A single histidine stands among the leucines, isoleucines and serines of a largely helical binding site. It belongs to the target, a condensin complex subunit 1 C-terminal domain-containing protein from Streblomastix strix, and the binder is a 92-residue minibinder. All structures and binding effects here are model predictions, so experiments might show something different.

Target sequence: MKECNGLDSIMTLFNANINKESKDLAAISLSHLYRGQEIKDKSHKEIIAYLKTLINDPNEQIKESAKNGLQDLAGNSINKAEIEADGFAIPK

Starting binder: MLRRFRALKRRARRLARRLRRAGLHDLADEAEDFIRVQQRRVEAVLAAGGDEAKLRRIANKLYDIVMFVRILLRHNRRERARARRAGLPPPN

Modelled complex:
Amino acid sequence: MKECNGLDSIMTLFNANINKESKDLAAISLSHLYRGQEIKDKSHKEIIAYLKTLINDPNEQIKESAKNGLQDLAGNSINKAEIEADGFAIPK
Amino acid sequence: MLRRFRALKRRARRLARRLRRAGLHDLADEAEDFIRVQQRRVEAVLAAGGDEAKLRRIANKLYDIVMFVRILLRHNRRERARARRAGLPPPN
């Protein structure tokens, strides 16, 4: 029985909400690792919503990484629709 | 920028080996695959004229993964230590 994959472990760390640094990097890494594939439905809305909050983060590295992550996810039309659902403009 | 990308690639490969030694094989597989994808993207950017902004974005994504894997490995060490103190089998 195959149950584990690396993405589930990262999702668990994201949901554990240990500290901001871990949560930020978990969300960012998930966005890069999906490589434009559809995020599984469990937490996809939560990950996308969290990334959106990071595009205004005072840390310039986090802000830039979140923008890049949203751009990566938007390579998939289902993810893009989710990102843009409430009129959100994907940053350039 | 190629020097930064190459240095990050070496760091990421080293971290992927550490993930595998820690028993986190699915994460190591994801990291190695991510490195290969980014290498292909760098090659494509260079063939198209070597746009520095595009190269920087690729390197920044690899940086994000490097930083996150370091956090994952630190967390894994802490959880293994906790399990040992409690007399429990190691987590994976």
């Amino acid at each position: 029985m195959k149950e584990c994959n690396g993405l589930d472990s990262i999702m668990t760390l994201f949901n554990a909400n240990i500290n901001k640094e871990s949560k930020d990097l978990a969300a960012i890494s998930l966005s890069h690792l999906y490589r434009g594939q559809e995020i599984k439905d469990k937490s996809h809305k939560e990950i996308i919503a969290y990334l959106k909050t990071l595009i205004n983060d005072p840390n310039e590295q986090i802000k830039e990484s979140a923008k890049n992550g949203l751009q990566d996810l938007a390579g998939n039309s289902i993810n893009k629709a989710e990102i843009e659902a409430d009129g959100f403009a994907i940053p350039k | 920028m190629l020097r930064r990308f190459r240095a990050l690639k070496r760091r990421a490969r080293r971290l992927a080996r550490r993930l595998r030694r820690a028993g986190l094989h699915d994460l190591a597989d994801e990291a190695e695959d991510f490195i290969r994808v980014q290498q292909r993207r760098v090659e494509a950017v260079l063939a198209a004229g070597g746009d520095e902004a595009k190269l920087r974005r690729i390197a920044n994504k690899l940086y994000d993964i490097v930083m996150f894997v370091r956090i994952l490995l630190r967390h894994n060490r802490r959880e293994r230590a906790r399990a040992r103190r409690a007399g429990l089998p190691p987590p994976n």

The binder faces the target with its second and third helices, and the histidine is the target's His32. Each step makes one or more substitutions in the parent sequence, the best binder so far, and is judged against it.

Step 1. How does the Asn60Thr substitution alter the interaction between binder and target?

Result: The predicted interaction is essentially unaltered. Asn60, on the third helix, has no lasting contact, and threonine only grazes target Gln61, Glu64, Ser65 and Asn68. The position seems peripheral, and the parent sequence stays.

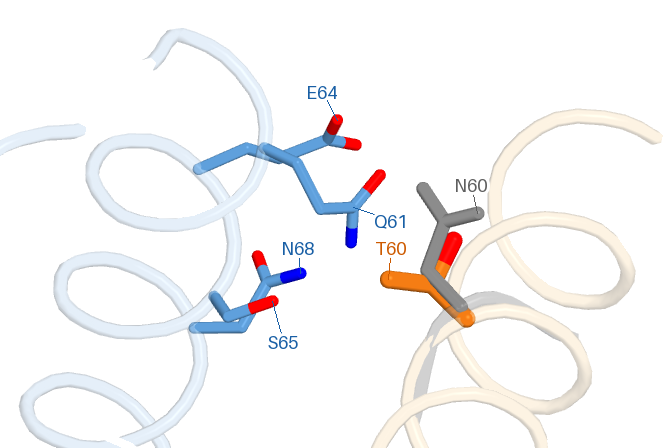
Asn60Thr near target Gln61, Glu64, Ser65 and Asn68, with the old side chain gray, the new one orange and target residues blue. In every panel, a dashed line is a polar contact in that particular model; the text goes by what most predictions agree on, which may be fewer bonds.

Step 2. Would you expect Asp26Tyr/Phe34Leu to loosen the binder's hold?

Result: Yes, the predicted hold loosens greatly, and no reliable binding arrangement emerges. In the parent's second helix, Asp26 touches target Asn5 and Phe34 rests against target His32 and Leu33. Either the added bulk at 26 or the lost ring at 34 could be responsible.

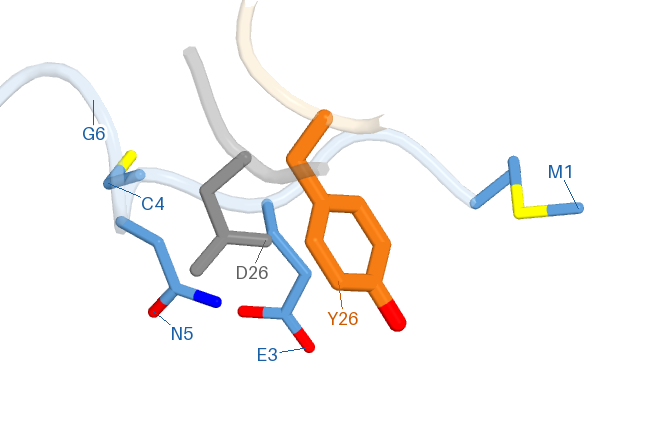
Asp26Tyr beside target Cys4, Asn5 and Gly6.

Step 3. Is Phe68Tyr positive, negative or null for affinity?

Result: Strongly negative in the prediction, with the binder's placement left uncertain. Phe68, on the third helix, fills a mostly nonpolar pocket formed by target Ile10, Leu13, Leu25, Ala26 and Ser29. Tyrosine adds only a hydroxyl, so the pocket probably lacks room for a longer ring with a polar tip.

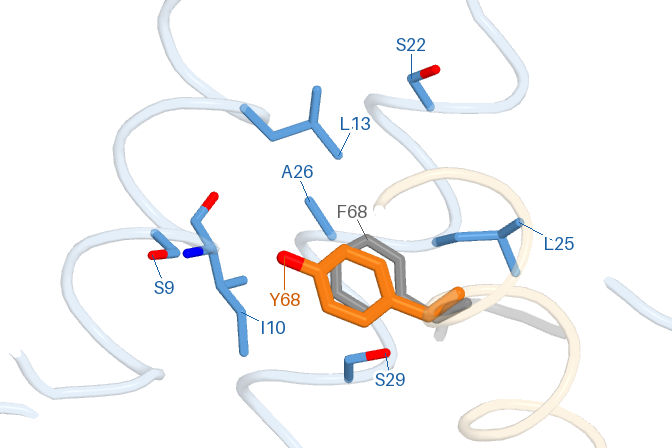
Phe68Tyr among target Ile10, Leu13, Leu25, Ala26 and Ser29.

Step 4. What effect does Arg41Ile/Phe68Trp have on affinity?

Result: Predicted affinity falls sharply, and the complex cannot be modelled with confidence. Binder Arg41 has no stable contact to lose, so suspicion falls on the large tryptophan crowding the pocket, although neither substitution is tested alone.

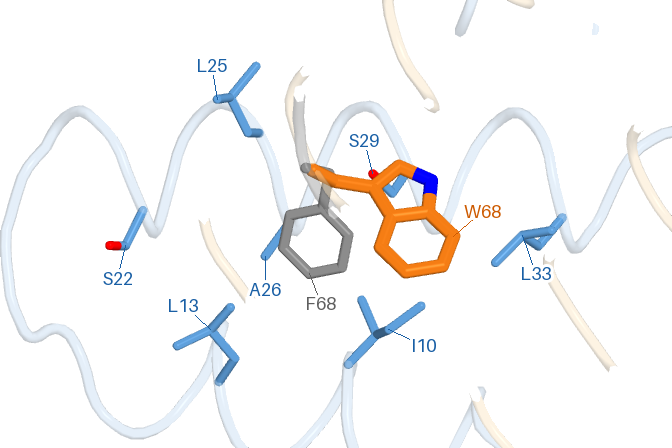
Phe68Trp among target Ile10, Leu13, Leu25 and Ser29.

Step 5. How does Tyr63Arg change the interaction?

Result: The predicted interaction is enhanced. Like tyrosine, arginine at this third-helix position lies against target Gln61, but it also hydrogen-bonds to target Ser65. Binder Met67 meanwhile gains contact with target Leu25. A long, flexible hydrogen-bond donor appears to suit this polar edge, and Arg63 joins the parent sequence.

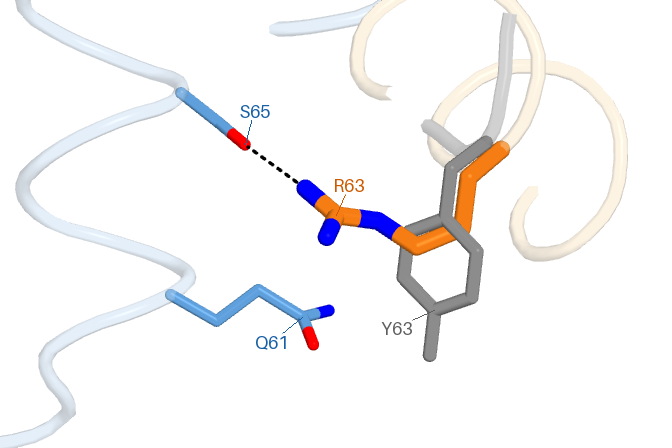
Tyr63Arg beside target Gln61 and Ser65.

Step 6. Should Phe34Trp/His75Phe/Asn92Ser weaken the binder's grip?

Result: Yes, the computed grip is far weaker, with no dependable docking. In the parent, Phe34 meets target His32 and Leu33, His75 meets target Leu13 and Ile18, and the terminal Asn92 has no regular partner. Tryptophan may be too bulky at 34, but the effects cannot be separated.

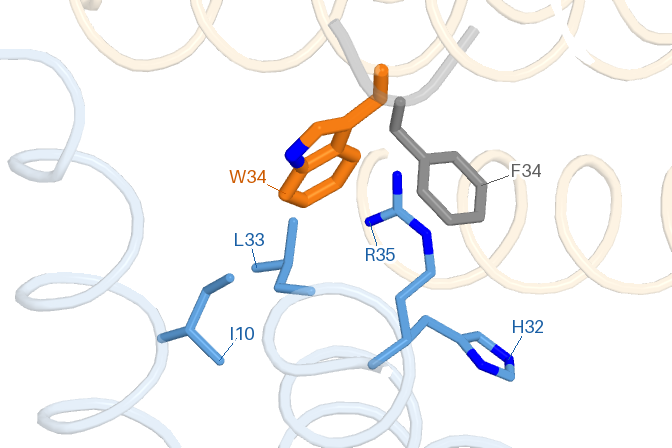
Phe34Trp near target Ile10, His32, Leu33 and Arg35.

Step 7. Would you rate Arg63Lys/Phe68Tyr positive, negative or null?

Result: Strongly negative, the model predicts, and it cannot settle on a placement. Lysine might not preserve the bond from Arg63 to target Ser65, but tyrosine at 68 was enough for a similar loss in step 3.

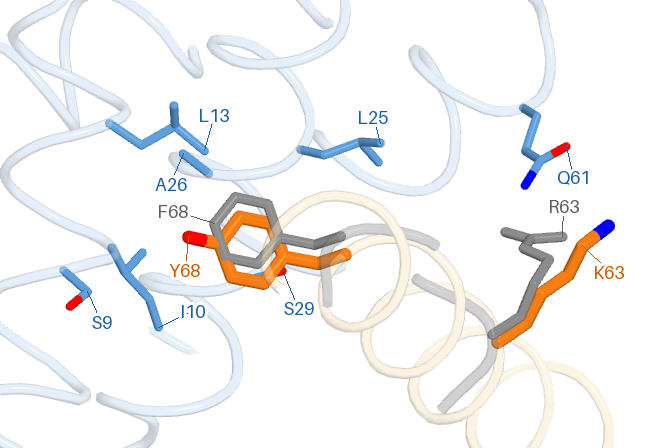
Arg63Lys/Phe68Tyr with target Gln61, Ile10, Leu13, Leu25 and Ser29.

Step 8. What does Glu30Arg/Asp64Gly/Phe68Leu do to affinity?

Result: Predicted affinity decreases, and the binder shifts position. Arg30 reaches target Leu33, Tyr34 and Gln37, but glycine gives up the hydrogen bonds from Asp64 to target His32 and Ser65. Leu68 no longer touches target Leu13 or Ala26, and Arg63 loses its partners. Together these losses probably outweigh the new contacts.

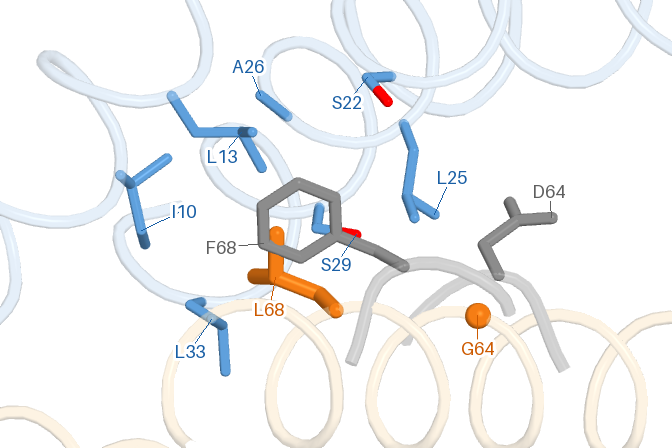
Asp64Gly/Phe68Leu near target Ile10, Leu13, Leu25 and Ser29.

Step 9. How does Ile65Tyr affect the interaction?

Result: The modelled interaction is greatly diminished. Ile65, on the third helix, nestles against target Ser29 and Leu33, whereas tyrosine keeps only Leu33. Binder Lys61 also ends up near target Arg35, a like charge. The ring is probably too big for this spot.

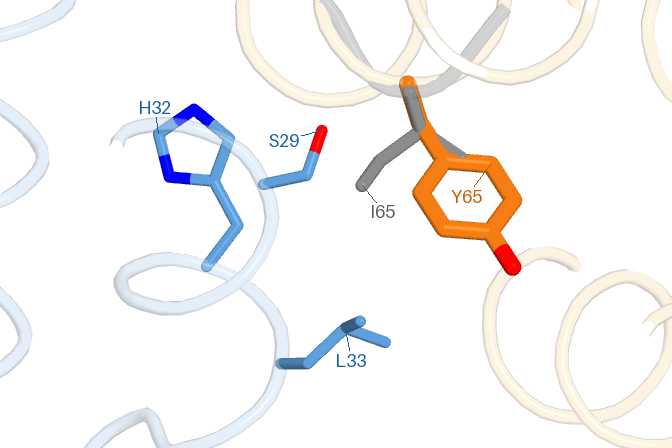
Ile65Tyr beside target Ser29, His32 and Leu33.

Step 10. Do you expect Glu30Asp/His75Tyr to loosen the hold?

Result: No, the predicted hold tightens. Glu30 only brushes target Leu33 and Arg35, while the shorter aspartate touches and hydrogen-bonds to target Tyr34. Tyr75 keeps the histidine's contacts with target Leu13 and Ile18 and adds Ala16, its larger ring plausibly covering more nonpolar surface. Binder Ile65 also reaches target His32. Either substitution may drive the gain, and both enter the parent sequence.

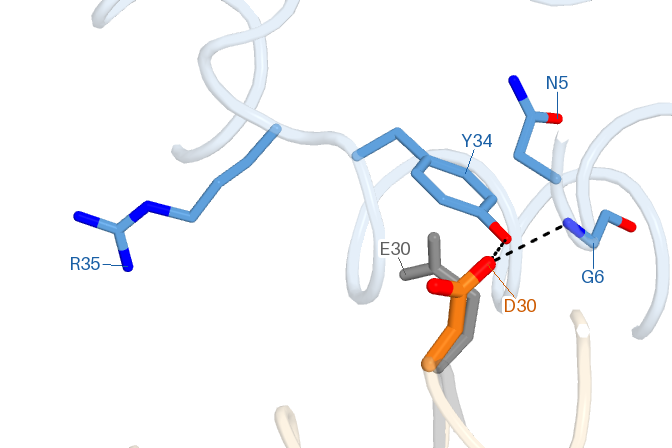
Glu30Asp near target Asn5, Gly6, Tyr34 and Arg35.

Step 11. For affinity, does Phe68Ser count as positive, negative or null?

Result: Negative, according to the model. Serine hydrogen-bonds to target Ser29 and still touches Leu25, but lets go of Ile10, Leu13 and Ala26. Binder Ile71 and Leu72 pick up target Leu13, yet this apparently cannot make up for an underfilled pocket.

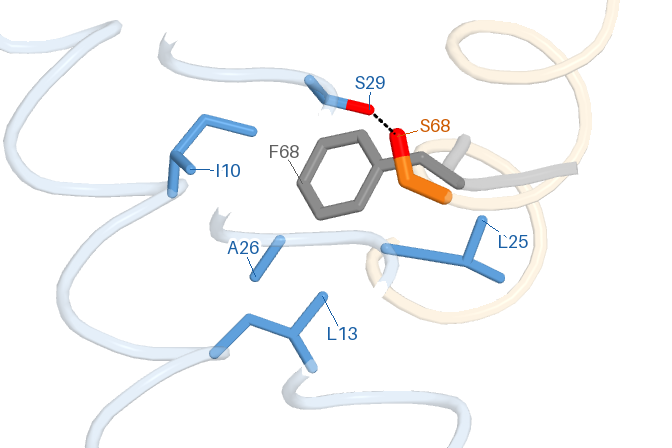
Phe68Ser among target Ile10, Leu13, Leu25, Ala26 and Ser29.

Step 12. How does affinity respond to Asp26Gly?

Result: There is no discernible effect on predicted affinity. The aspartate's hydrogen bond to the backbone of target Asn5 disappears, and glycine merely skims target Cys4 and Gly6. That bond to a loop seems to be worth little, perhaps because water competes for it. The parent sequence is unchanged.

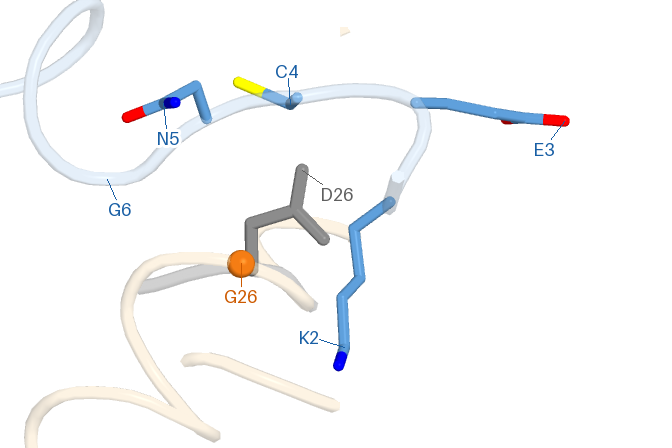
Asp26Gly beside target Cys4, Asn5 and Gly6.

Step 13. In what way does Ile65Gln alter the interaction?

Result: The predicted interaction is much diminished. Isoleucine sits against target Ser29, His32 and Leu33, but glutamine keeps no lasting contact, and binder Asp30 loses target Tyr34 as well. A polar amide is probably a poor match for the surface around Leu33.

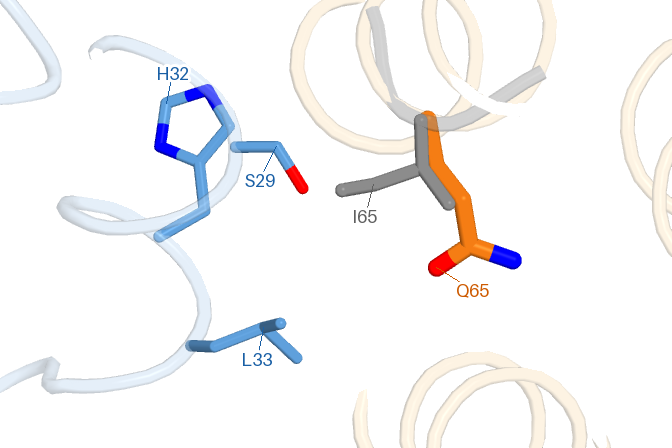
Ile65Gln beside target Ser29, His32 and Leu33.

Step 14. Would Ile65Val slacken the binder's hold?

Result: No, the computed hold is about the same. Valine loses target Ser29 but keeps His32 and Leu33, and binder Asp64 gains a backbone hydrogen bond with Ser29. A compact, branched, nonpolar side chain seems sufficient. The parent sequence retains isoleucine.

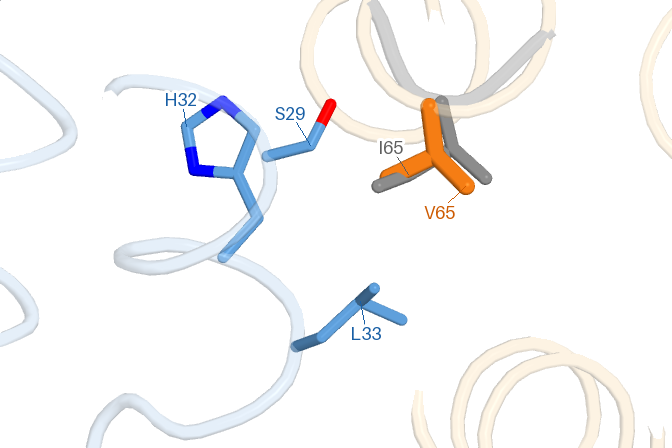
Ile65Val beside target Ser29, His32 and Leu33.

Step 15. Is Asp30Phe/Ile65Thr a positive, negative or null change?

Result: Very negative for predicted affinity. Phe30 trades the hydrogen bond with target Tyr34 for contact with Ile10 and Leu33. Threonine, shaped like valine but polar, finds no stable partner, and binder Tyr75 slips off target Leu13 and Ala16. Both substitutions may contribute.

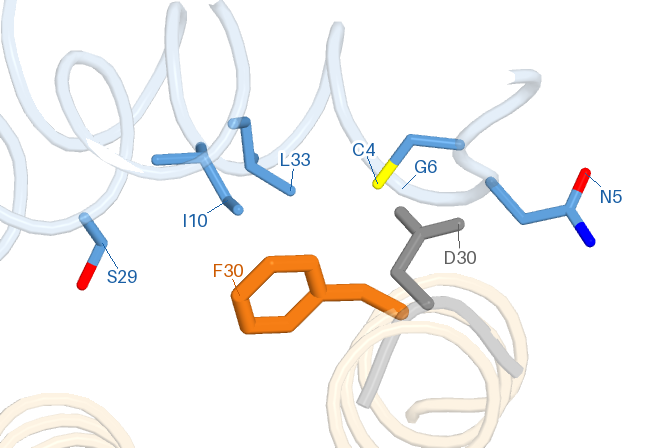
Asp30Phe near target Gly6, Ile10 and Leu33, with the old binder laid onto the new pose.

Step 16. What is the effect of Asp26Tyr/Arg57Asn/Ile65Ser on affinity?

Result: Predicted affinity drops steeply, and no trustworthy complex is found. In the parent, Asp26 and Arg57 hydrogen-bond to target Asn5 and Gln71, respectively. A polar replacement for Ile65 fits the earlier losses, but Asp26Tyr also featured in step 2, so the cause remains open.

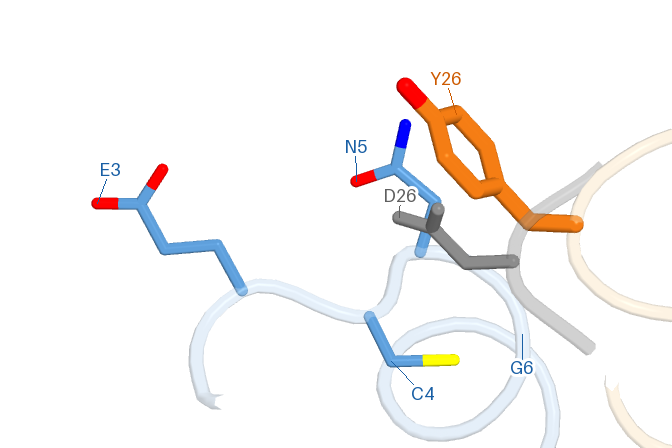
Asp26Tyr beside target Glu3, Cys4, Asn5 and Gly6.

Step 17. How does Ile71Leu/Leu72Ile/Tyr75Arg change the interaction?

Result: The modelled interaction is diminished. Along the third helix, Leu71 exchanges target Glu21 for Leu25, and position 72 still only grazes target Leu13. Arg75 keeps target Leu13 and Ile18 but loses Ala16. A charged group may suit this nonpolar patch less well than a ring, though that is not tested separately.

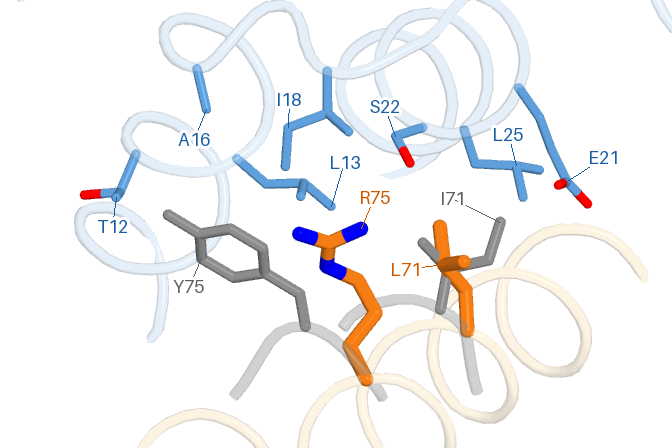
Ile71Leu and Tyr75Arg near target Leu13, Ala16, Ile18, Glu21, Ser22 and Leu25.

Step 18. Would you expect Asp26Gly/Phe68Met/Leu72Met to loosen the hold?

Result: No, it is predicted to tighten. Met68 keeps target Ile10, Leu13, Leu25 and Ser29, giving up only Ala26. Where Leu72 made glancing contact, Met72 settles against target Ser9, Ile10 and Leu13. Asp26Gly alone was neutral, so the methionines probably supply the gain, their flexible nonpolar chains molding to the surface. All three substitutions pass into the parent sequence.

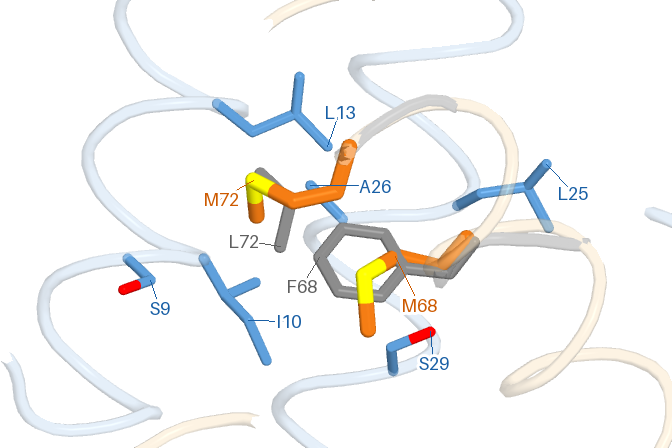
Phe68Met and Leu72Met among target Ser9, Ile10, Leu13, Leu25 and Ser29.

Step 19. Does His25Trp/Asp64Val/Ile65Asn rate as positive, negative or null?

Result: Strongly negative in the prediction. Binder position 25 stays clear of the target. Val64 still touches target Ile28 and His32, but its side chain cannot hydrogen-bond to His32 or Ser65, and Asn65 loses the isoleucine's contacts. Binder Asp30 also parts from target Tyr34. The substitutions at 64 and 65 are the likely causes.

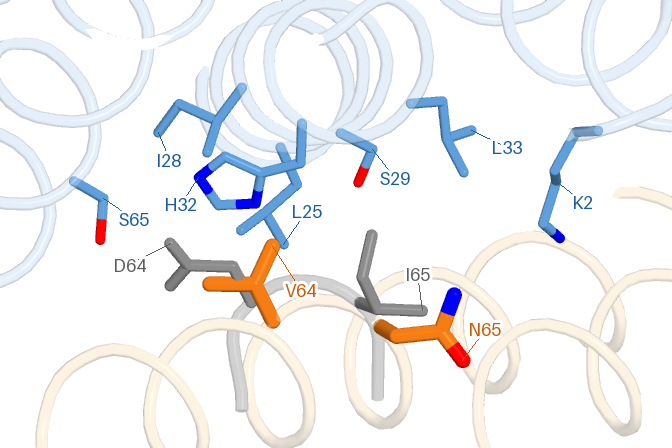
Asp64Val and Ile65Asn near target Ile28, Ser29, His32, Leu33 and Ser65.

The best design comes from step 18 and carries Asp26Gly/Glu30Asp/Tyr63Arg/Phe68Met/Leu72Met/His75Tyr. It is predicted to bind far better than the starting binder, with a confidently modelled interface.

Final binder: MLRRFRALKRRARRLARRLRRAGLHGLADDAEDFIRVQQRRVEAVLAAGGDEAKLRRIANKLRDIVMMVRIMLRYNRRERARARRAGLPPPN

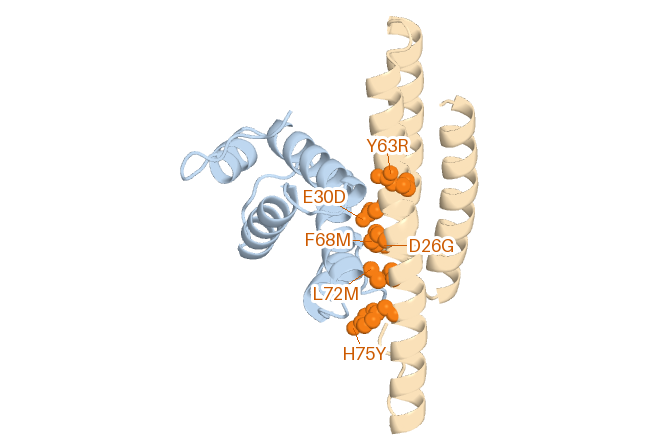
The whole final complex, target pale blue and binder pale orange, with side chains that differ from the start as orange spheres.

The predictions favor a closely fitted nonpolar core on the binder's third helix. Position 68 should fill the pocket by target Ile10, Leu13 and Leu25 with phenylalanine, or with methionine accompanied by Met72. Position 65 needs isoleucine or valine against target His32 and Leu33. Tyr75 extends the core to target Ala16 and Ile18, while binder Leu27 and Phe34 flank it from the second helix.

Around that core, the favored designs place hydrogen-bonding side chains: binder Arg63 to target Ser65, Asp64 to target His32 and Ser65, and Asp30 to target Tyr34. Binder position 26 can do without a side chain. The predictions argue against larger rings or a small polar residue at 68, and against bulky or polar residues at 65. Replacing Phe34 or Asp64 also looks risky, though those substitutions are only seen in combination with others.